# Fitting a nanobody to a Methanoregulaceae response regulator

A tryptophan, the only one in the target sequence, sat on a helix at the binding site, its indole ring offering both a flat packing surface and a hydrogen bond donor. The target was a two-component response regulator from Methanoregulaceae, or possibly one domain of it. Every structure and binding effect below came from computation, with nothing measured at the bench.

Target sequence: MSSARILIVEDDDVIASLLEWRVKKLGYEVCGKAANGPDALDLVQNEEPSLVLLDIGLPGTLDGIETARRIRKISKASVVFVTGYSQGEIIDRAKTTYPDGFILKPFGDDDLRVGIELALH

Starting nanobody: EVQLVESGGGLVQPGGSLRLSCAASGRTSSLKLMAWFRQAPGQEREFVAGIPLDDGYKLYADSVRGRFTNSRDNSKNTLYLQMNSLRAEDTAVYYCAAWDLDDDFIDDNYKELGYWGQGTLVTVSS

Modelled complex:
């Protein structure tokens, strides 16, 4: 089987770069990185990823939850949210997009590996 | 305790080069990541380049990719930043940072968990 192609959507350059490094160490390909919702949608369309790792707290008028909704309309890519220590309203909103998983920050290699594997299965 | 000391800053003309050094001392055996950040006046501190210390994979901000090269001395806990093709917008105080993050290194609060140097000023001016 060919490697799944992962799109990373994260506005913090350090976190995005570390995610890219870790995803590649796990044997996946990174087809792109975007720092905001509009760029993410362009890359979904142009790169056709298998899975999108998506930060809920994206800057601008298009947050991560709304970005996920729009991805669902244009792609069958799996969507896995990456989120910090928060509960309640934000998680409840995220669930309405029927995501393929959540990875809670802080996370290690095992959390990332399992989250991606489950979402791609 | 980890102490970080930057050196190599100075005044340089556009298109010129500088090499920054960051010497780490103290309890350095537990360090997992070292990086360069910079801060221009009135701006927030921004990432420039980094190296996870376990395999030496090199991380770069898009604004410096192709112009800056991050490296480290295998025999010392010294991080280098070779800065080429310098531009006026590269003018900033450059900070070295280091983290002893274990398996949970990806955390929104990573900046607060790191050791930071005092900074070295780089001025790119004609």
């Amino acid at each position: 089987m060919s490697s799944a192609r992962i799109l990373i959507v994260e506005d913090d350059d350090v976190i995005a770069s570390l995610l890219e490094w870790r995803v590649k160490k796990l044997g996946y390909e990174v087809c792109g990185k975007a720092a905001n919702g509009p760029d993410a949608l362009d890359l979904v369309q142009n790169e056709e990823p298998s899975l999108v790792l998506l930060d809920i707290g994206l800057p601008g008028t298009l947050d991560g939850i709304e970005t996920a909704r729009r991805i669902r309309k244009i792609s069958k890519a799996s969507v896995v949210f990456v989120t910090g220590y928060s509960q309640g309203e934000i998680i409840d909103r995220a669930k309405t997009t029927y995501p393929d998983g959540f990875i809670l920050k802080p996370f290690g290699d095992d959390d990332l590996r399992v989250g991606i594997e489950l979402a791609l299965h | 305790e980890v102490q970080l000391v930057e050196s190599g800053g100075g005044l340089v003309q556009p298109g010129g080069s500088l090499r920054l050094s960051c010497a780490a001392s103290g309890r350095t055996s537990s360090l997992k990541l070292m990086a360069w950040f910079r801060q221009a006046p009135g701006q927030e501190r921004e990432f420039v380049a980094g190296i996870p210390l376990d395999d030496g994979y090199k991380l770069y901000a898009d604004s410096v990719r192709g112009r800056f090269t991050n490296s480290r001395d295998n025999s010392k806990n010294t991080l280098y930043l070779q800065m080429n093709s310098l531009r006026a917008e590269d003018t900033a105080v450059y900070y070295c940072a280091a983290w002893d993050l274990d398996d949970d290194f990806i955390d929104d609060n990573y900046k607060e968990l790191g050791y930071w140097g005092q900074g070295t000023l780089v001025t790119v001016s004609s």

Numbering is sequential along each chain and follows no antibody scheme. At the start, the binder's CDR2 surrounded that tryptophan, W21, while its framework met target D13 and V14. CDR3 reached both the helix and the target loop from K105 to G108.

## Round 1: D103W and D104Y

The CDR3 substitutions D103W and D104Y were predicted to boost binding. Binder D103 had made a backbone hydrogen bond to target G108, whereas the tryptophan lay against target L18, W21 and R22. Binder Y104 settled against target F107 and G108, replacing an aspartate that had been near the like-charged target D111. Added nonpolar contact and reduced repulsion may both have helped. The pair became the baseline.

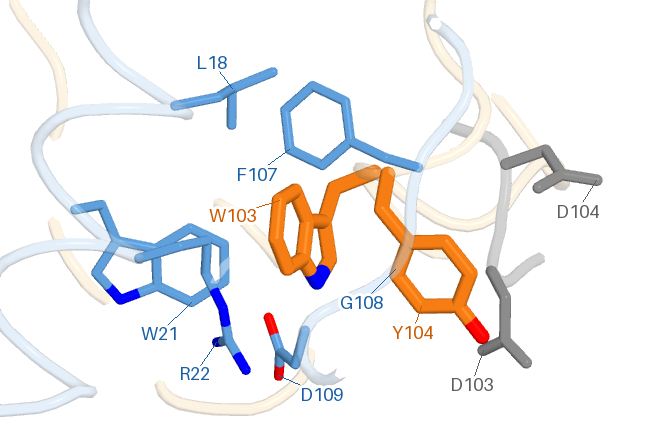
D103W and D104Y, with the old binder laid onto the new pose, old side chains gray, new ones orange, and target residues including L18, W21, R22 and F107 blue. The close-ups each come from a single predicted structure, whose polar contacts are dashed; the text goes by what most predictions agree on, which may be fewer bonds.

## Round 2: P52V

Predicted affinity was higher with P52V in CDR2, and it was carried forward. Valine, like proline, rested on target W21. Nearby, binder Y57 gained a hydrogen bond to target E20, so removing proline's backbone constraint may have let the loop settle better against the helix.

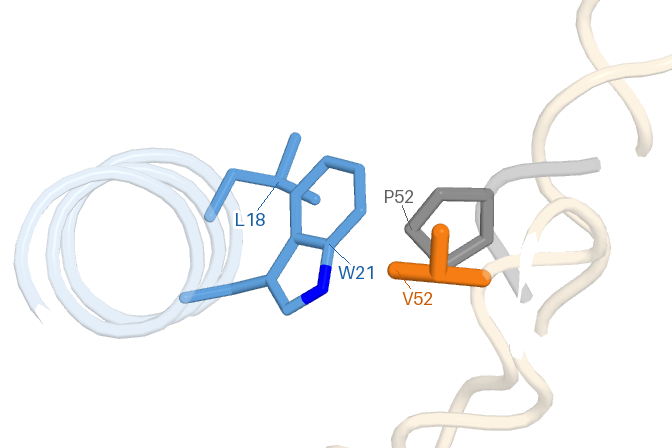
P52V beside target L18 and W21.

## Round 3: W103G and Y104G

With W103G and Y104G, the modelled interaction got weaker. The rings had covered target L18, W21, F107 and G108, while the glycines only grazed the surface. Lost packing and a more flexible CDR3 were both plausible costs.

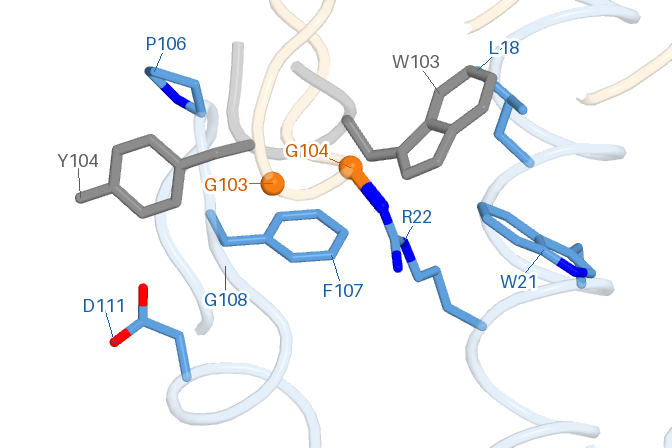
W103G and Y104G near target L18, W21, R22 and F107.

## Round 4: W103M and Y104H

W103M with Y104H left predicted affinity about the same, so the baseline stayed. Methionine kept the contacts with target L18 and W21, while histidine exchanged those with target F107 and G108 for a hydrogen bond to D109. A flexible hydrophobic side chain apparently could serve at binder 103, at least in this pairing.

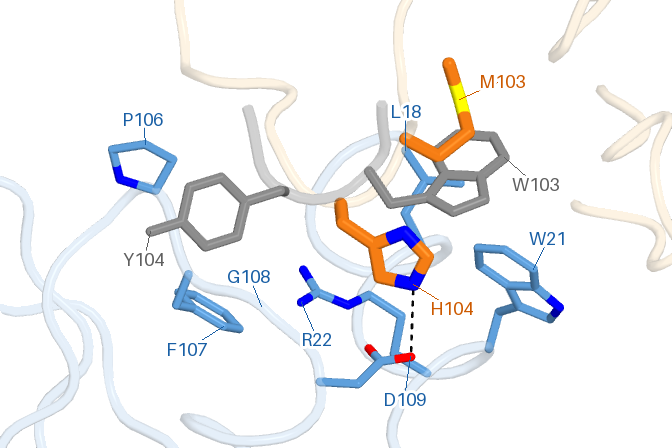
W103M and Y104H with target L18, W21, F107 and D109.

## Round 5: L33M and D107L

Combining L33M in CDR1 with D107L in CDR3 underperformed in silico. Methionine still touched target L18, and the new leucine reached target I15, K105 and F107, where aspartate had only brushed I15. However, binder Y57 lost its hydrogen bond to target E20. Small rearrangements elsewhere may have outweighed the extra packing.

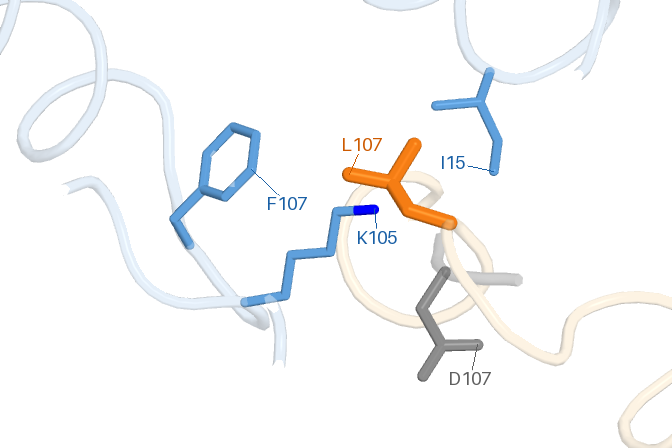
D107L among target I15, K105 and F107.

## Round 6: F105N and Y110R

The CDR3 pair F105N and Y110R made the design far less likely to bind, by the model. Asparagine stayed against target P106 and added a hydrogen bond to the F107 backbone. Binder Y110 had hydrogen-bonded to target D12 and covered V14 and I15, but arginine found no stable contact, despite a charge complementary to D12. That loss looked the likelier cause.

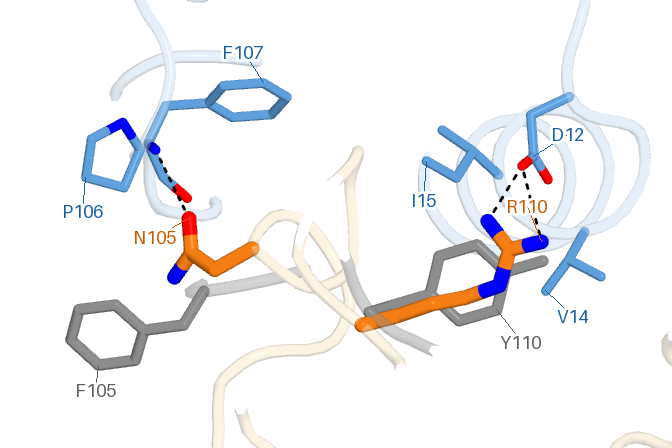
F105N and Y110R with target D12, V14, I15, P106 and F107.

## Round 7: Y57Q and F105W

Predicted affinity was lower after Y57Q in CDR2 and F105W in CDR3. Glutamine remained against target W21 but lacked tyrosine's hydrogen bond to E20. The bulkier tryptophan hardly met target P106, on which phenylalanine had rested. Either change could have accounted for the decline.

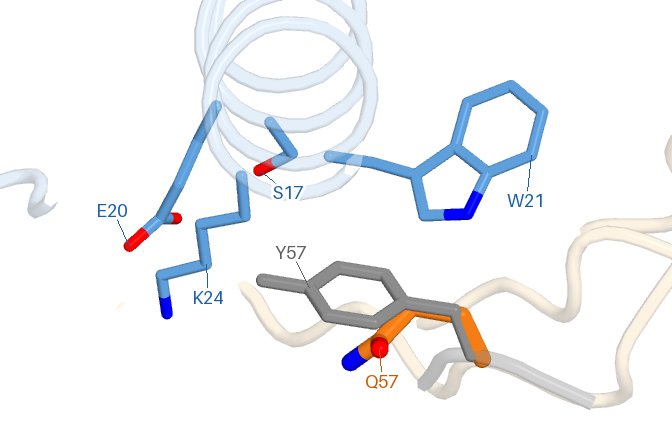
Y57Q near target S17, E20, W21 and K24.

## Round 8: Y110P

Y110P alone was predicted to diminish binding sharply. Proline still touched target D12, V14 and I15, but the hydrogen bond to D12 vanished and the binder shifted, taking its D54 and D55 off target W21. A new salt bridge from binder K111 to target D12 did not compensate. Proline probably both removed a useful side chain and distorted the loop.

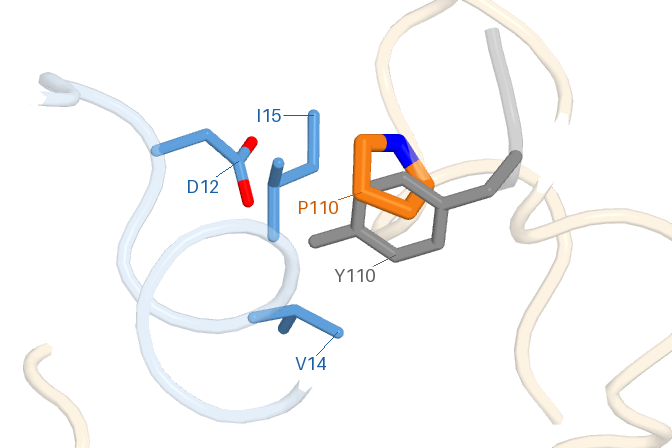
Y110P against target D12, V14 and I15.

## Round 9: D55G and Y110I

The modelled interaction got much weaker with D55G and Y110I. In the baseline, binder D55 had hydrogen-bonded to target W21, and binder Y110 to target D12. Neither replacement had a side chain able to do that, but the variant could not be placed reliably, so its contacts remained unknown.

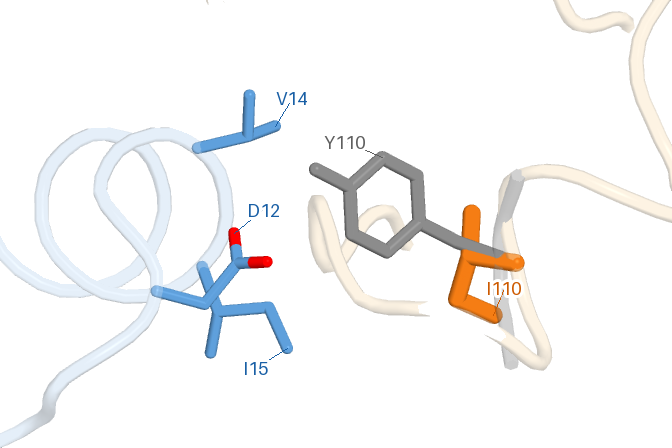
Y110I laid onto the earlier design's pose, beside target D12, V14 and I15.

## Round 10: V52P and W103Y

V52P together with W103Y underperformed the baseline in silico. Both new residues touched target W21, but tyrosine lacked tryptophan's contacts with L18 and R22. The hydrogen bond from binder Y57 to target E20, which had arrived with valine, also disappeared, consistent with undoing round 2.

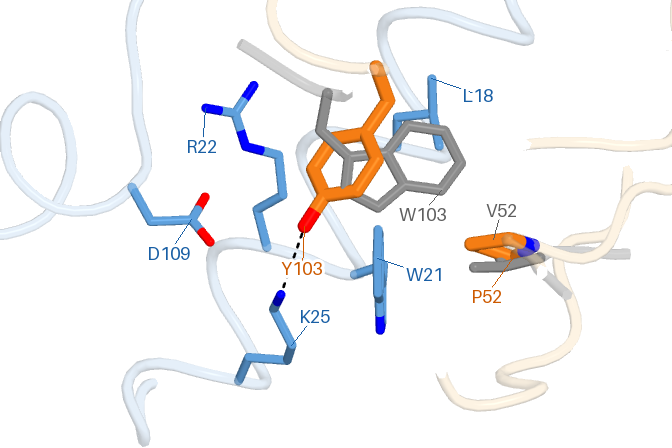
V52P and W103Y around target L18, W21 and R22.

## Round 11: V52P and W103D

Pairing V52P with W103D gave far lower predicted affinity. Proline stayed on target W21, but aspartate left the helix and only skimmed target G108 and D109 as the pose moved. This variant differed from the previous one only at binder 103, suggesting that a short acid suited the nonpolar patch less well than an aromatic ring.

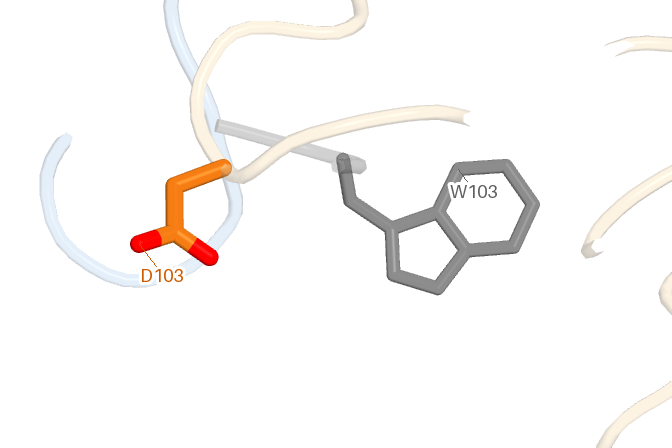
W103D, with the old binder laid onto the new pose and no target residue close enough to draw.

## Round 12: W103D and Y104D

Restoring both aspartates through W103D and Y104D was predicted to diminish binding. Binder D103 kept a backbone hydrogen bond to target R22 but no longer covered L18 or W21. Binder D104 made only glancing contacts, without the backbone bond to target F107. This stretch of CDR3 seemed to need a hydrophobic anchor.

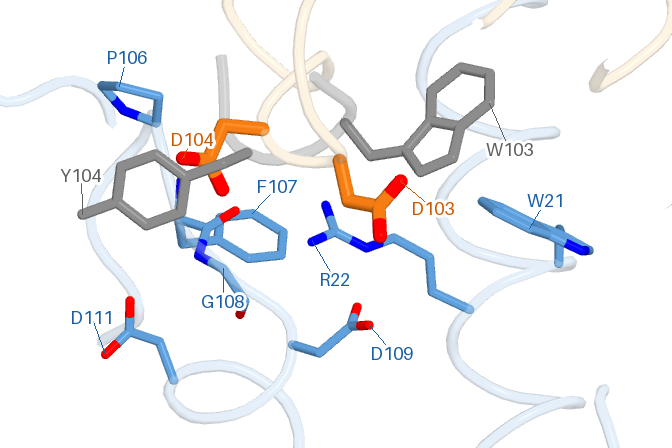
W103D and Y104D near target W21, R22, F107 and D111.

## Round 13: V52S and Y57S

By the model, V52S plus Y57S left the nanobody much less likely to bind. Binder S52 still met target W21, but S57 scarcely reached it and made no bond to E20. The pose shifted, and framework F47 left target D13 and V14. Two small polar side chains probably gave the indole too little support.

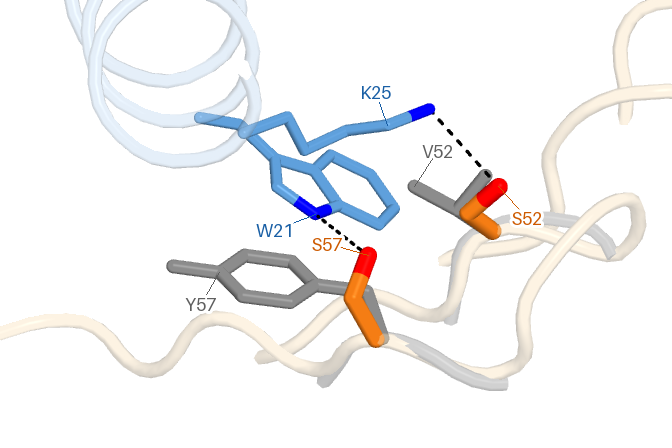
V52S and Y57S by target W21 and K25, with the old binder laid onto the new pose.

## Round 14: Y110W

The single substitution Y110W weakened the modelled interaction. Tryptophan reproduced tyrosine's hydrogen bond to target D12 and its packing with V14 and I15, so the local contacts did not explain the result. Elsewhere, binder F47, D54 and Y57 lost contacts with target D13, W21 and E20 respectively, perhaps to accommodate the larger ring.

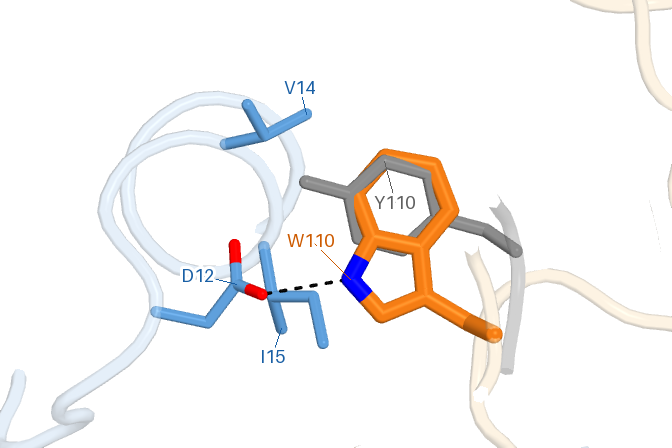
Y110W beside target D12, V14 and I15.

## Round 15: Y104D and F105Y

Y104D with F105Y outperformed the baseline in silico and replaced it. Binder D104 formed a salt bridge with target R22 while preserving the packing and backbone hydrogen bond with target F107. Binder Y105 lay on target P106, as phenylalanine had. Aspartate had made no such bridge in round 12, so the neighbouring W103 may have helped position it, although the gain could not be assigned to either substitution alone.

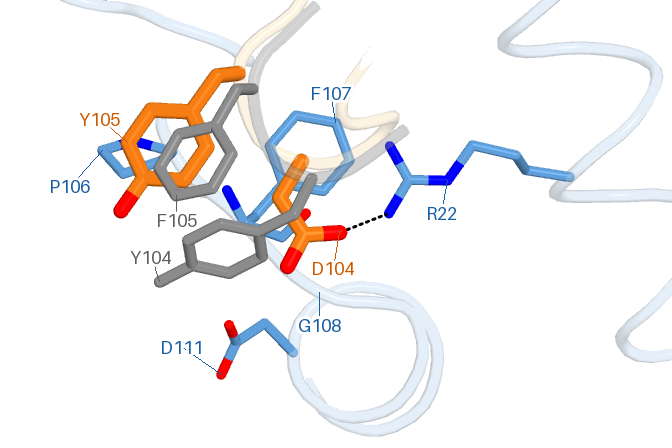
Y104D and F105Y with target R22, P106 and F107.

## Round 16: D54S and D104G

Against the new baseline, D54S and D104G lowered predicted affinity. Binder position 54 was only marginally in touch with target W21 before and after. Glycine, however, gave up the salt bridge to target R22 and the backbone bond to F107, making it the more probable cause.

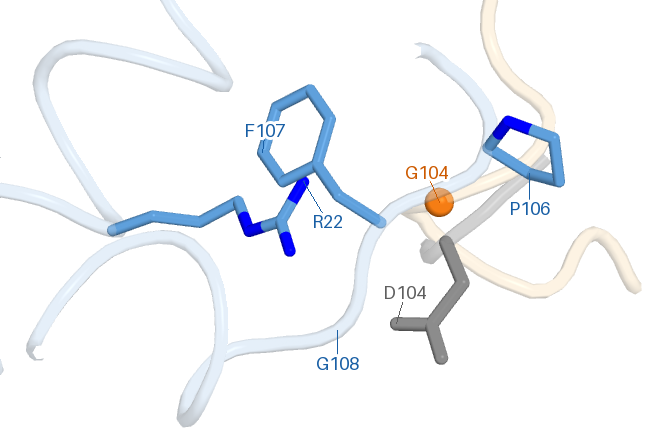
D104G near target R22, P106, F107 and G108.

## Round 17: D55I and Y105R

D55I and Y105R were predicted to diminish binding greatly. Isoleucine touched target W21 but could not accept its hydrogen bond, and arginine largely lost tyrosine's contact with target P106. The disturbance seemed to spread, since binder L33 and W103 came off target L18, and binder V52 off target W21.

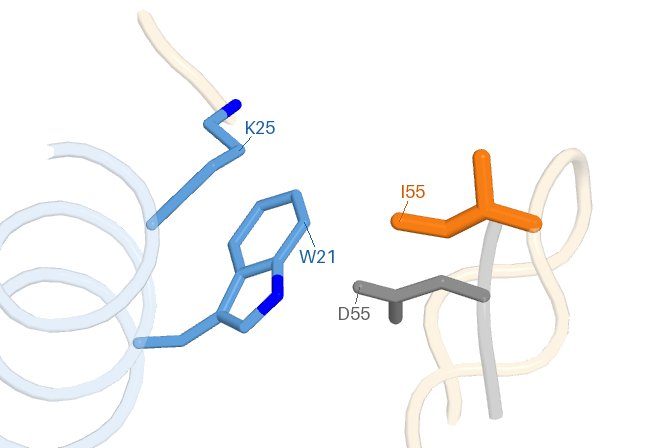
D55I beside target W21 and K25.

## Round 18: W103Y

Predicted affinity was essentially unchanged by W103Y, and tryptophan was retained. Tyrosine covered target L18, W21 and R22 and kept the backbone hydrogen bond to R22. This pointed toward V52P as the main liability in round 10, though the neighbouring CDR3 residues had differed then.

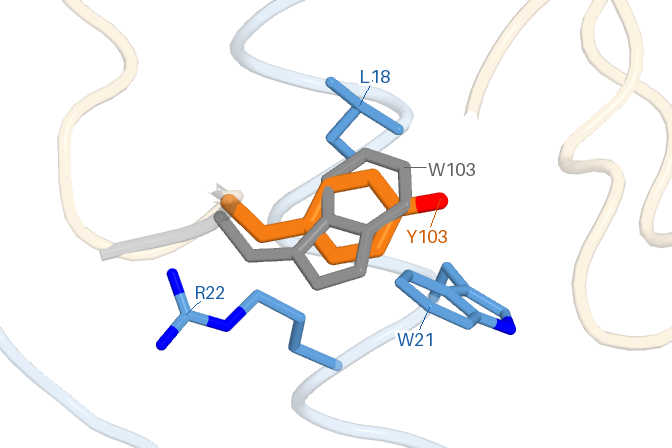
W103Y against target L18, W21 and R22.

## The final design and what the target wanted

The best design came from round 15, with predicted affinity far higher than at the start. It carried P52V, D103W and F105Y, while position 104 had returned to aspartate.

Final nanobody: EVQLVESGGGLVQPGGSLRLSCAASGRTSSLKLMAWFRQAPGQEREFVAGIVLDDGYKLYADSVRGRFTNSRDNSKNTLYLQMNSLRAEDTAVYYCAAWDLDWDYIDDNYKELGYWGQGTLVTVSS

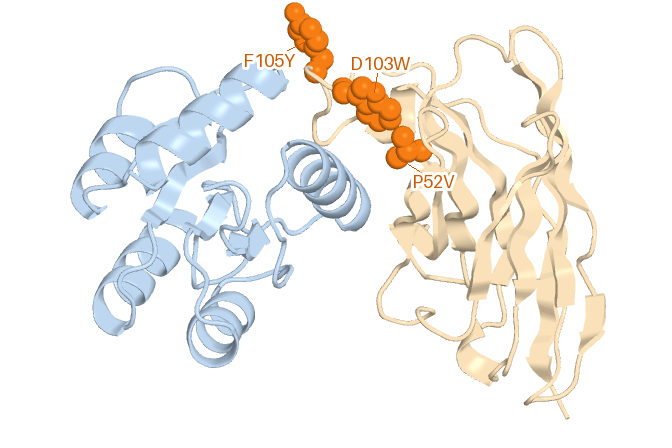
The final complex, with the target pale blue, the binder pale orange and side chains that differ from the start as orange spheres.

The predictions favored nonpolar cover over target L18 and W21. At binder 103, tryptophan and tyrosine served about equally, and methionine was tolerated alongside H104. In CDR2, the preferred arrangement placed V52 against target W21, with binder D55 hydrogen-bonding to that residue and binder Y57 to target E20.

At target D12, V14 and I15, the model preferred binder Y110, which combined a ring for packing with a hydroxyl for hydrogen bonding. Every variant replacing it fared worse, even with tryptophan. Toward the target's other loop, the favored pair was an acidic binder D104, engaging target R22 and the F107 backbone, and an aromatic binder Y105 over target P106.

The predictions argued against proline at binder 52 or 110 and aspartate at 103. With less certainty, because the substitutions came in pairs, they also disfavored glycine at 103 or 104, nonaromatic residues at 57 or 105, and losing the hydrogen bond acceptor at 55.